A helical minibinder against an Alcanivoracaceae flagellar protein

The starting design was a 72-residue minibinder that laid its fourth helix across a helical face of a flagellar protein from Alcanivoracaceae. Nothing was measured experimentally; all structures and binding effects were computational predictions.

Target sequence: MTDATDARDGKAVSPERVLVAYELLLTRSLRMLASARAQDWDALVDEQTRYVMEVEWLARHEQSVALPLDAVERKAVLLARMLENEREVRACLTARRDELGQLLGTSMRQRELGRAYRPRRPLPVDIHPLFDPDKP

Starting binder sequence: MIEEITKFIVEKAKTKSAEEVAKEINKEYPEADDDDLALAVLQASEILGPGSELKMILIGRLILFYKVLKKN

This is the structural model for those sequences.
Amino acid sequence: MTDATDARDGKAVSPERVLVAYELLLTRSLRMLASARAQDWDALVDEQTRYVMEVEWLARHEQSVALPLDAVERKAVLLARMLENEREVRACLTARRDELGQLLGTSMRQRELGRAYRPRRPLPVDIHPLFDPDKP
Amino acid sequence: MIEEITKFIVEKAKTKSAEEVAKEINKEYPEADDDDLALAVLQASEILGPGSELKMILIGRLILFYKVLKKN
């Protein structure tokens, strides 16, 4: 039971390892962007799977690491670049969704069209012009 | 709706993977607007604080990803 030495690096997550993970994720995000722009959806799916696992690793380990100021600044730069790539990947996915909606013809995005004009009982039944049985 | 989805993300993301959270969001809120979903993810990121930004971005992307690409 080595109280001090046991805590030295048993978790083995260093600021440098965190930054390497961010740099690898930036590289994947660039590949994902290239795949999305080429409409290579199979390649995008493959990269996404790896990206997800690396993000989850960071989410579990990063909070236990105290990053020095220069590492915090580097991380911010990497995140900003990934956010730029994310915006473009998202735009590609949105365009793909719109394209699929057009191809299906039924457009699940009939959006509120039917909802806005689907009254339960819009018209009363005041349609008896022959309402007067003894009318002259 | 945005606040309800935000709370959903904050609670689920503490213990579940980004993939699980995104799939649950699409099941629970299948008709949620993409803009509302994006805002809810952003708000959840603010609540969860530093260290969660990348996971929240990923959740937002996975929500759209599963709607668009037929990943089984």
């Amino acid at each position: 039971m080595t109280d001090a030495t046991d805590a030295r690096d048993g978790k083995a997550v260093s600021p440098e390892r965190v930054l390497v993970a961010y740099e690898l994720l930036l590289t994947r995000s660039l590949r994902m962007l290239a795949s999305a722009r080429a409409q290579d959806w199979d390649a995008l799916v493959d990269e996404q799977t790896r990206y997800v696992m690396e993000v989850e690793w960071l989410a579990r380990h990063e909070q236990s690491v105290a990053l020095p100021l220069d590492a915090v600044e580097r991380k911010a730069v990497l995140l900003a670049r990934m956010l730029e790539n994310e915006r473009e990947v998202r735009a590609c996915l949105t365009a793909r969704r719109d394209e699929l909606g057009q191809l299906l013809g039924t457009s699940m995005r009939q959006r509120e069209l039917g909802r806005a004009y689907r009254p339960r009982r819009p018209l009363p039944v005041d349609i008896h012009p022959l309402f007067d049985p003894d009318k002259p | 709706m945005i606040e309800e989805i935000t709370k959903f993300i904050v609670e689920k993301a503490k213990t579940k993977s980004a993939e699980e959270v995104a799939k649950e969001i699409n099941k629970e809120y299948p008709e949620a607007d993409d803009d509302d979903l994006a805002l809810a993810v952003l708000q959840a990121s603010e609540i969860l604080g530093p260290g969660s930004e990348l996971k929240m971005i990923l959740i937002g992307r996975l929500i759209l990803f599963y709607k668009v690409l037929k990943k089984n």

At the center of the interface, binder R61 lay against target M32 and Y51, with a hydrogen bond to Q48 and a salt bridge to E86. Toward the start of the helix, binder L54, I57 and L58 covered a largely nonpolar surface that included target Y22, V52, V55 and L83. Toward its end, binder L64, F65, V68 and L69 met a patch around target W41, L44, V45 and L93. Each variant was made from the current lead, initially this design, and compared with it.

The mutation G60→A, in the binder's fourth helix, had a neutral influence on predicted binding. Glycine had made no lasting contact, whereas alanine formed a backbone hydrogen bond to target R90. That bond brought no evident advantage, and glycine was retained.

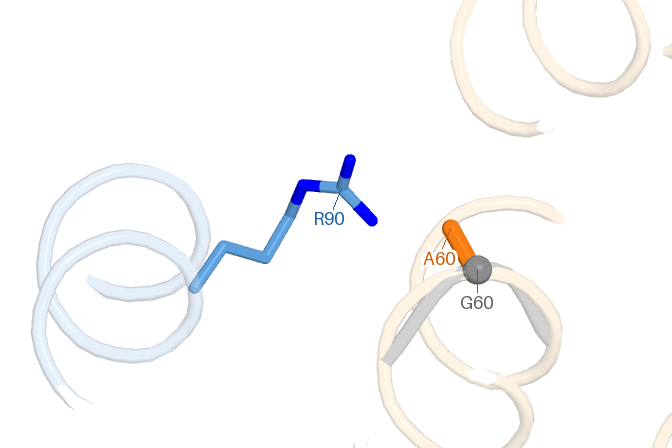
G60→A near target R90, with the old binder laid onto the new pose; the old side chain is gray, the new one orange and target residues blue. Throughout, dashed lines are the polar contacts of just the one model drawn; the text counts only contacts that most of the models share.

When I57→A was tried, modelled binding rose sharply. Isoleucine had rested against target L83 and E86, while alanine reached only E86. Elsewhere, binder K55 gained contact with target V55 and binder R61 with target R90, although binder V68 left target L93. The branched side chain may have crowded this spot, with a methyl group letting the helix settle more comfortably. This variant became the current lead.

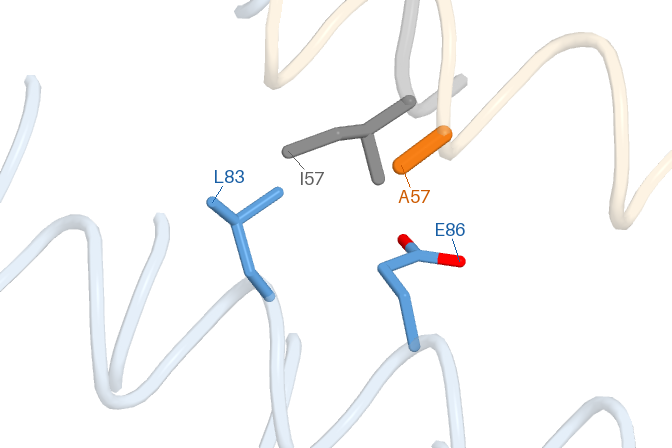
I57→A beside target L83 and E86.

The variant E19→Q/R61→H was classed by prediction as strongly affinity-reducing and was discarded. Binder position 19 touched target V52 before and after. Histidine at 61 kept a hydrogen bond to target Q48 and contact with V89, but lost the E86 salt bridge and the contacts with M32, R90 and L93. Being shorter than arginine and mostly uncharged, it was the likelier cause, though the two mutations were not separated.

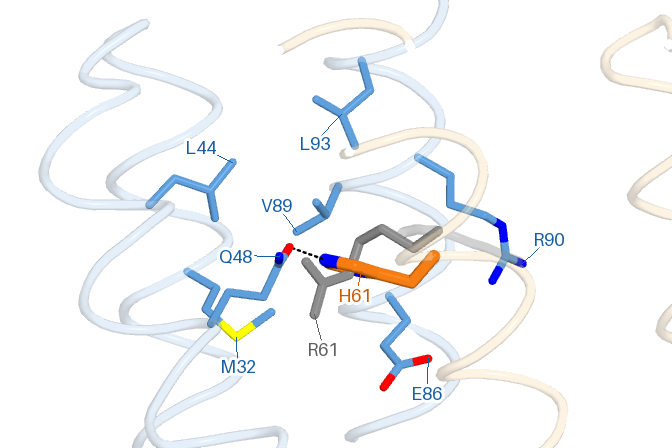
R61→H among target M32, Q48, E86, V89, R90 and L93.

Together, L54→T/F65→I in the binding helix were predicted to disfavor binding strongly. Threonine at 54 kept target V55 and M82 and exchanged L79 for Y22 and L25, bringing a hydroxyl into mostly nonpolar surroundings. Isoleucine at 65 kept target L93 and met Q48, but no longer reached L44 and V45. A salt bridge between binder K55 and target E56 also disappeared. Poorer hydrophobic burial at either position could have contributed, and neither mutation was kept.

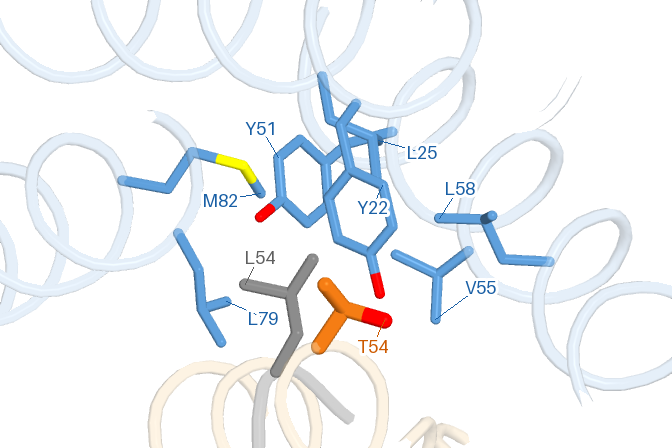
L54→T with target residues including Y22, L25, V55, L79 and M82.

With L37→K/E53→L, binding rose in the model. Position 37, in the binder's third helix, had no stable target contact in either form. Glutamate at 53 had only grazed target L79 and L83, whereas leucine settled against L83. Binder F65 also gained target Q48, and binder L64 lost target R90. Replacing a charge beside two leucines with a hydrocarbon was a plausible source of the gain, although a contribution from K37 could not be excluded. Both mutations joined A57 in the current lead.

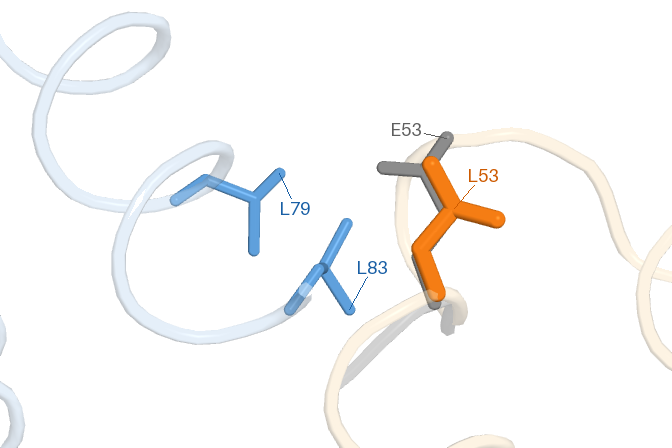
E53→L beside target L79 and L83.

The single mutation K55→E was predicted to be strongly affinity-reducing. Lysine had formed a salt bridge with target E56; glutamate found no lasting partner, the binder shifted, and its L54 lost target M82. The reversal probably turned an attraction into a repulsion, and lysine stayed.

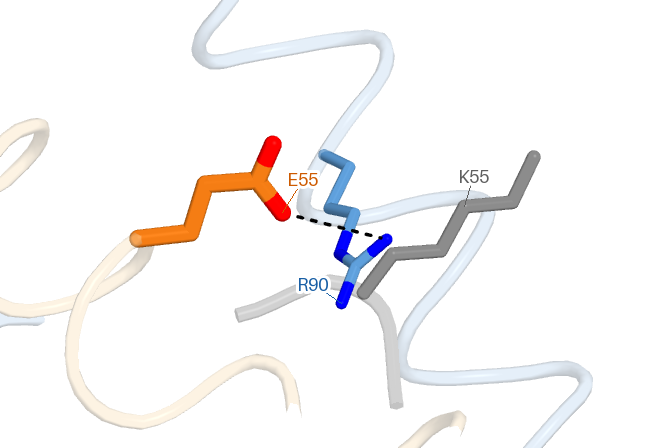
K55→E with target R90 drawn and the old binder laid onto the new pose.

The pair E19→S/L64→I had little influence on computed binding and was not adopted. Serine at 19, like glutamate in the current lead, only brushed target V52. Isoleucine at 64 preserved leucine's contact with target L93 while trading T94 for R90, suggesting that this site could accept another aliphatic shape of the same size.

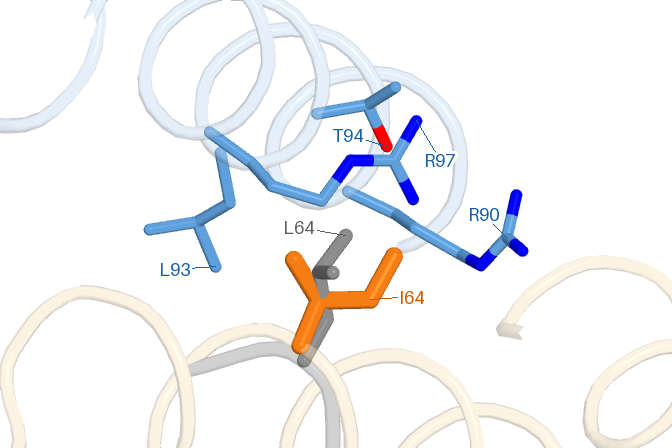
L64→I near target R90, L93, T94 and R97.

On trying S17→R/L64→N, predicted binding dropped steeply, and the current lead stood. Binder S17, in a loop, had lain at the fringe of target E56, while binder L64 had covered target L93 and T94. The variant could not be placed reliably on the target, so its contacts were unknown. Putting a polar amide against target L93 may have been costly, but the arginine could also have played a part.

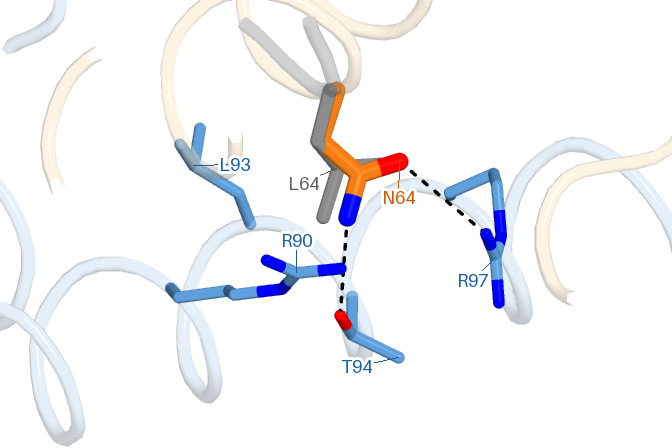
L64→N with target R90, L93, T94 and R97.

Prediction placed F65→K among the strongly affinity-reducing mutations, and it was rejected. The phenylalanine ring had spanned target L44, V45, Q48 and L93; with lysine, no dependable bound arrangement emerged. A flexible, charged chain was presumably a poor substitute for a broad nonpolar ring. The earlier variant carrying isoleucine here was consistent with a need for reach as well as hydrophobicity.

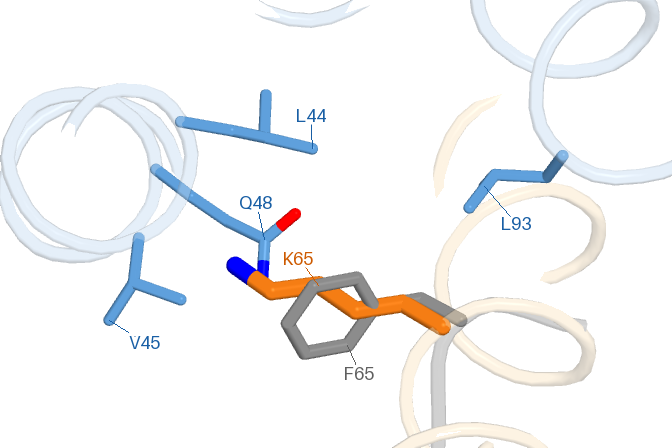
F65→K near target L44, V45, Q48 and L93, with the variant laid onto the earlier design's pose.

In a binder loop, D33→S was predicted neither to favor nor to disfavor binding. Neither aspartate nor serine engaged the target consistently, so removing this charge sacrificed no apparent interaction. The current lead was unchanged.

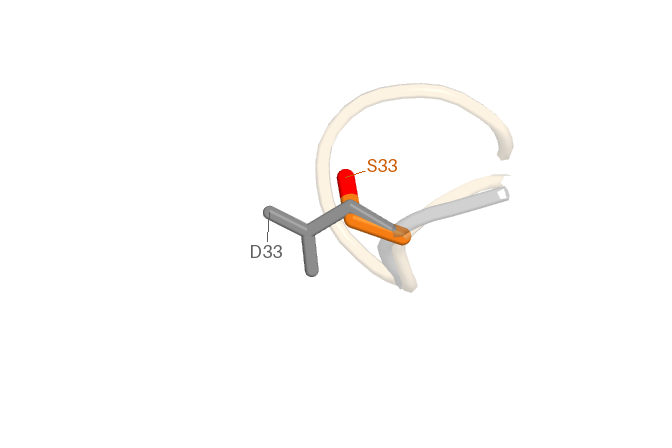
D33→S, with no target residue close enough to be drawn.

When R61→F/L64→M was tried, modelled binding fell far below that of the current lead. Phenylalanine at 61 still touched target M32, E86, V89 and L93, but could supply neither the hydrogen bond to Q48 nor the salt bridge to E86. Methionine at 64 kept target L93 and T94 and added R90. Some packing was gained elsewhere, while binder K55 lost its bridge to target E56 and binder A57 left target E86. As with histidine at 61, the result suggested that filling the site could not replace arginine's charge pairing, although methionine's share was unresolved. Both mutations were dropped.

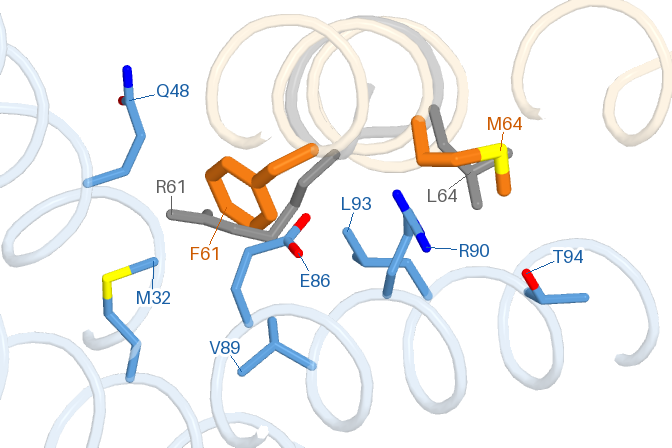
R61→F/L64→M among target M32, Q48, E86, V89, R90, L93 and T94.

The variant L64→I/K71→L was computed to be affinity-neutral and was not carried forward. Isoleucine at 64 again held target L93 and exchanged T94 for R90. Position 71, in the loop at the binder's end, made no persistent contact as lysine or leucine.

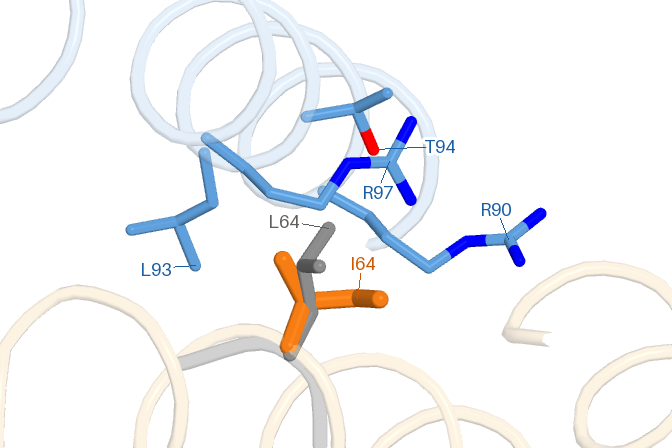
L64→I beside target R90, L93, T94 and R97.

The mutation D34→N, in the binder's third helix, disfavored predicted binding. Aspartate had rested against target R97 and formed a salt bridge with it, whereas asparagine scarcely reached that residue. Because the two side chains are nearly the same size, the loss pointed to the negative charge. Unlike its neighbor D33, binder D34 had a partner across the interface, and it was retained.

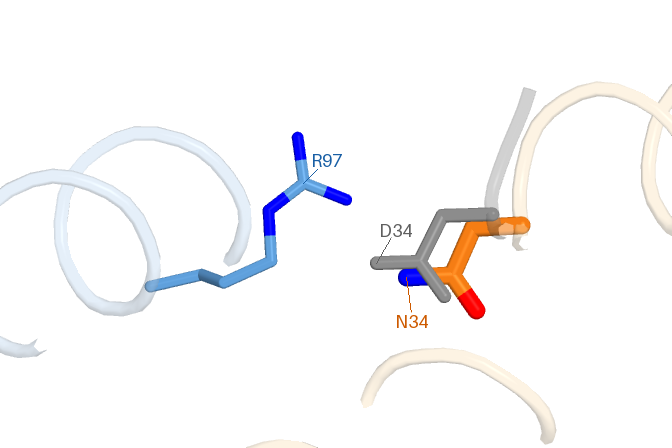
D34→N beside target R97.

With K16→P/A57→E, binding dropped sharply in the model, and the pair was set aside. Proline at 16 removed only a glancing contact with target E56, though it may also have constrained the binder's loop. Glutamate at 57 kept alanine's contact with target E86, added L83 and formed salt bridges with R87 and R90. However, binder K55 lost its bridge to target E56, binder L58 left target V55, and binder R61 left target M32. If position 57 was responsible, the result agreed with the earlier advantage of alanine over isoleucine: a larger residue could gain local contacts while disturbing the fit of the helix as a whole.

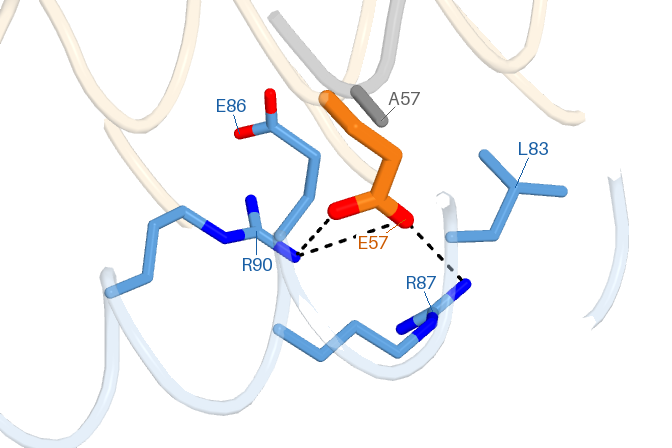
A57→E among target L83, E86, R87 and R90.

The predicted classification of D34→Y/K55→F was strongly affinity-reducing. Tyrosine at 34 gave up the salt bridge to target R97 and merely skimmed R90 and R97. Phenylalanine at 55 gave up the bridge to target E56 for a faint contact with V55. Binder F65 also lost target L44 and L93. Neither ring appeared to bury enough surface to repay a lost charge pair, and both charged residues stayed.

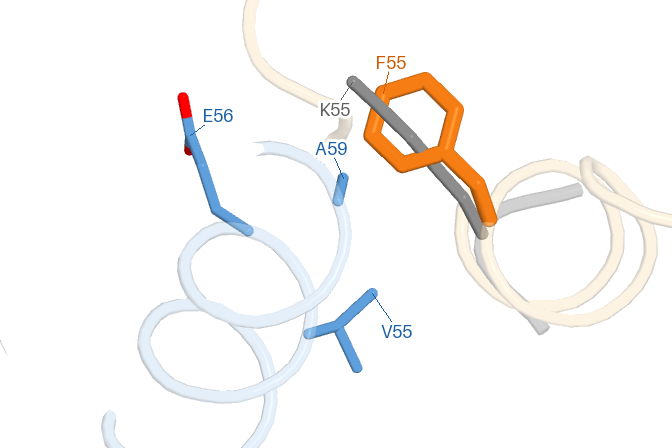
K55→F near target V55, E56 and A59.

Within the binding helix, L53→F/L64→Y was expected to disfavor binding heavily and was not kept. Phenylalanine at 53 met target L83, as leucine had. Tyrosine at 64 lay against target R90 and hydrogen-bonded to it, but left L93 and T94. Losing the L93 contact, which isoleucine had preserved, was one possible explanation; the added bulk at 53 was another.

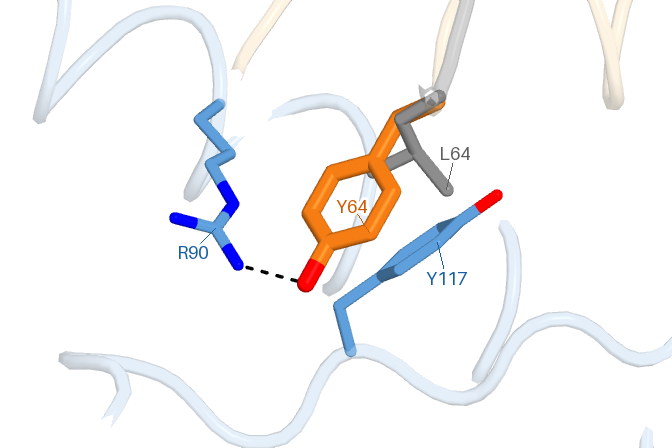
L64→Y with target R90 and Y117, the old binder laid onto the new pose.

When K71→L was tried alone, modelled binding held steady. Neither side chain had a stable target partner, matching what had been seen when this mutation accompanied isoleucine at 64. Lysine remained in the current lead.

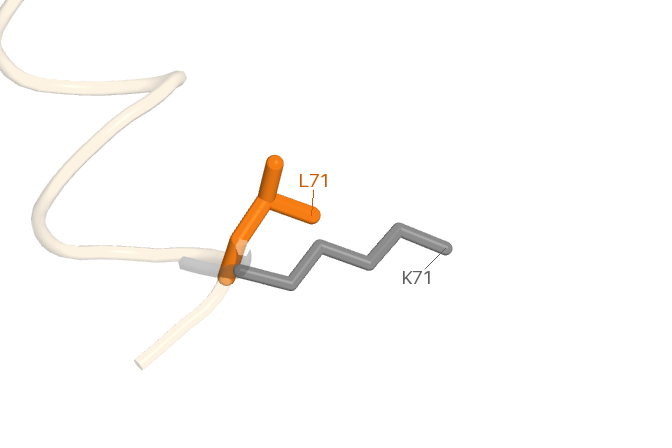
K71→L, with no target residue near enough to be drawn.

The variant L54→I/L64→V was predicted to be affinity-neutral and did not replace the current lead. Isoleucine at 54 kept target V55 and M82 but lost L79, while valine at 64 kept target L93 and traded T94 for R90. Binder G60 gained a backbone hydrogen bond to target R90, and binder E19 met target V52. Binder F65 lost target L44 and L93, so the contacts did not fully explain the even result. Both mutated positions appeared to tolerate a conservative aliphatic exchange.

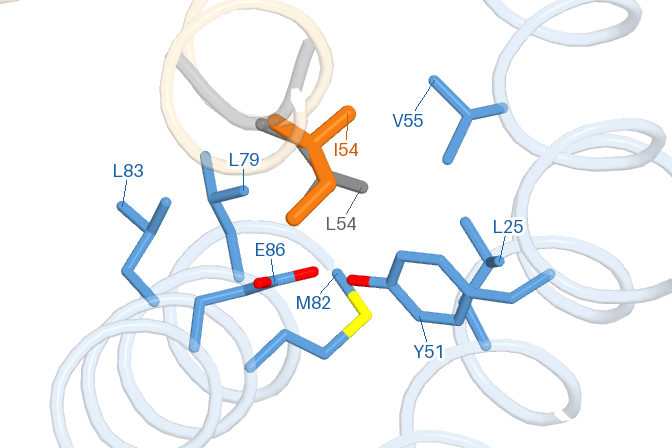
L54→I with target residues including L25, Y51, V55, L79 and M82.

The best design overall carried L37→K/E53→L/I57→A. Its predicted binding was far better than that of the starting design, and its interface was modelled with confidence.

Final binder sequence: MIEEITKFIVEKAKTKSAEEVAKEINKEYPEADDDDKALAVLQASEILGPGSLLKMALIGRLILFYKVLKKN

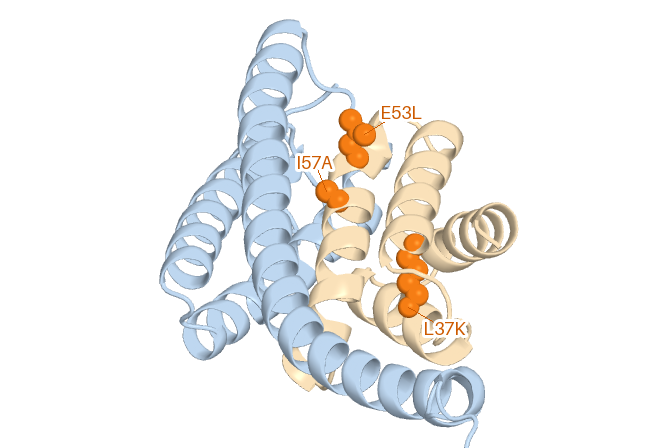
The whole final complex, with the target pale blue, the binder pale orange and the side chains that differ from the start as orange spheres.

Against this target, the predictions favored a helix with a nonpolar face and well-placed charges. Arginine at binder position 61 paired with target E86 and hydrogen-bonded to Q48, lysine at 55 paired with target E56, and aspartate at 34 reached target R97 from the neighboring helix. Around these, the preferred binder had a small alanine at 57 and a phenylalanine at 65 over target L44, V45 and L93. Evidence from paired mutations also supported leucine at 53 against target L83, leucine or isoleucine at 54 against target V55 and M82, and leucine, isoleucine or valine at 64 against target L93. Binder L58, L62, V68 and L69 completed the face but were never varied, while changes at 33 and 71 mattered little. The predictions argued against removing or reversing the paired charges, adding bulk at 57 or placing lysine at 65, and, less certainly, against polar side chains at 54 and 64.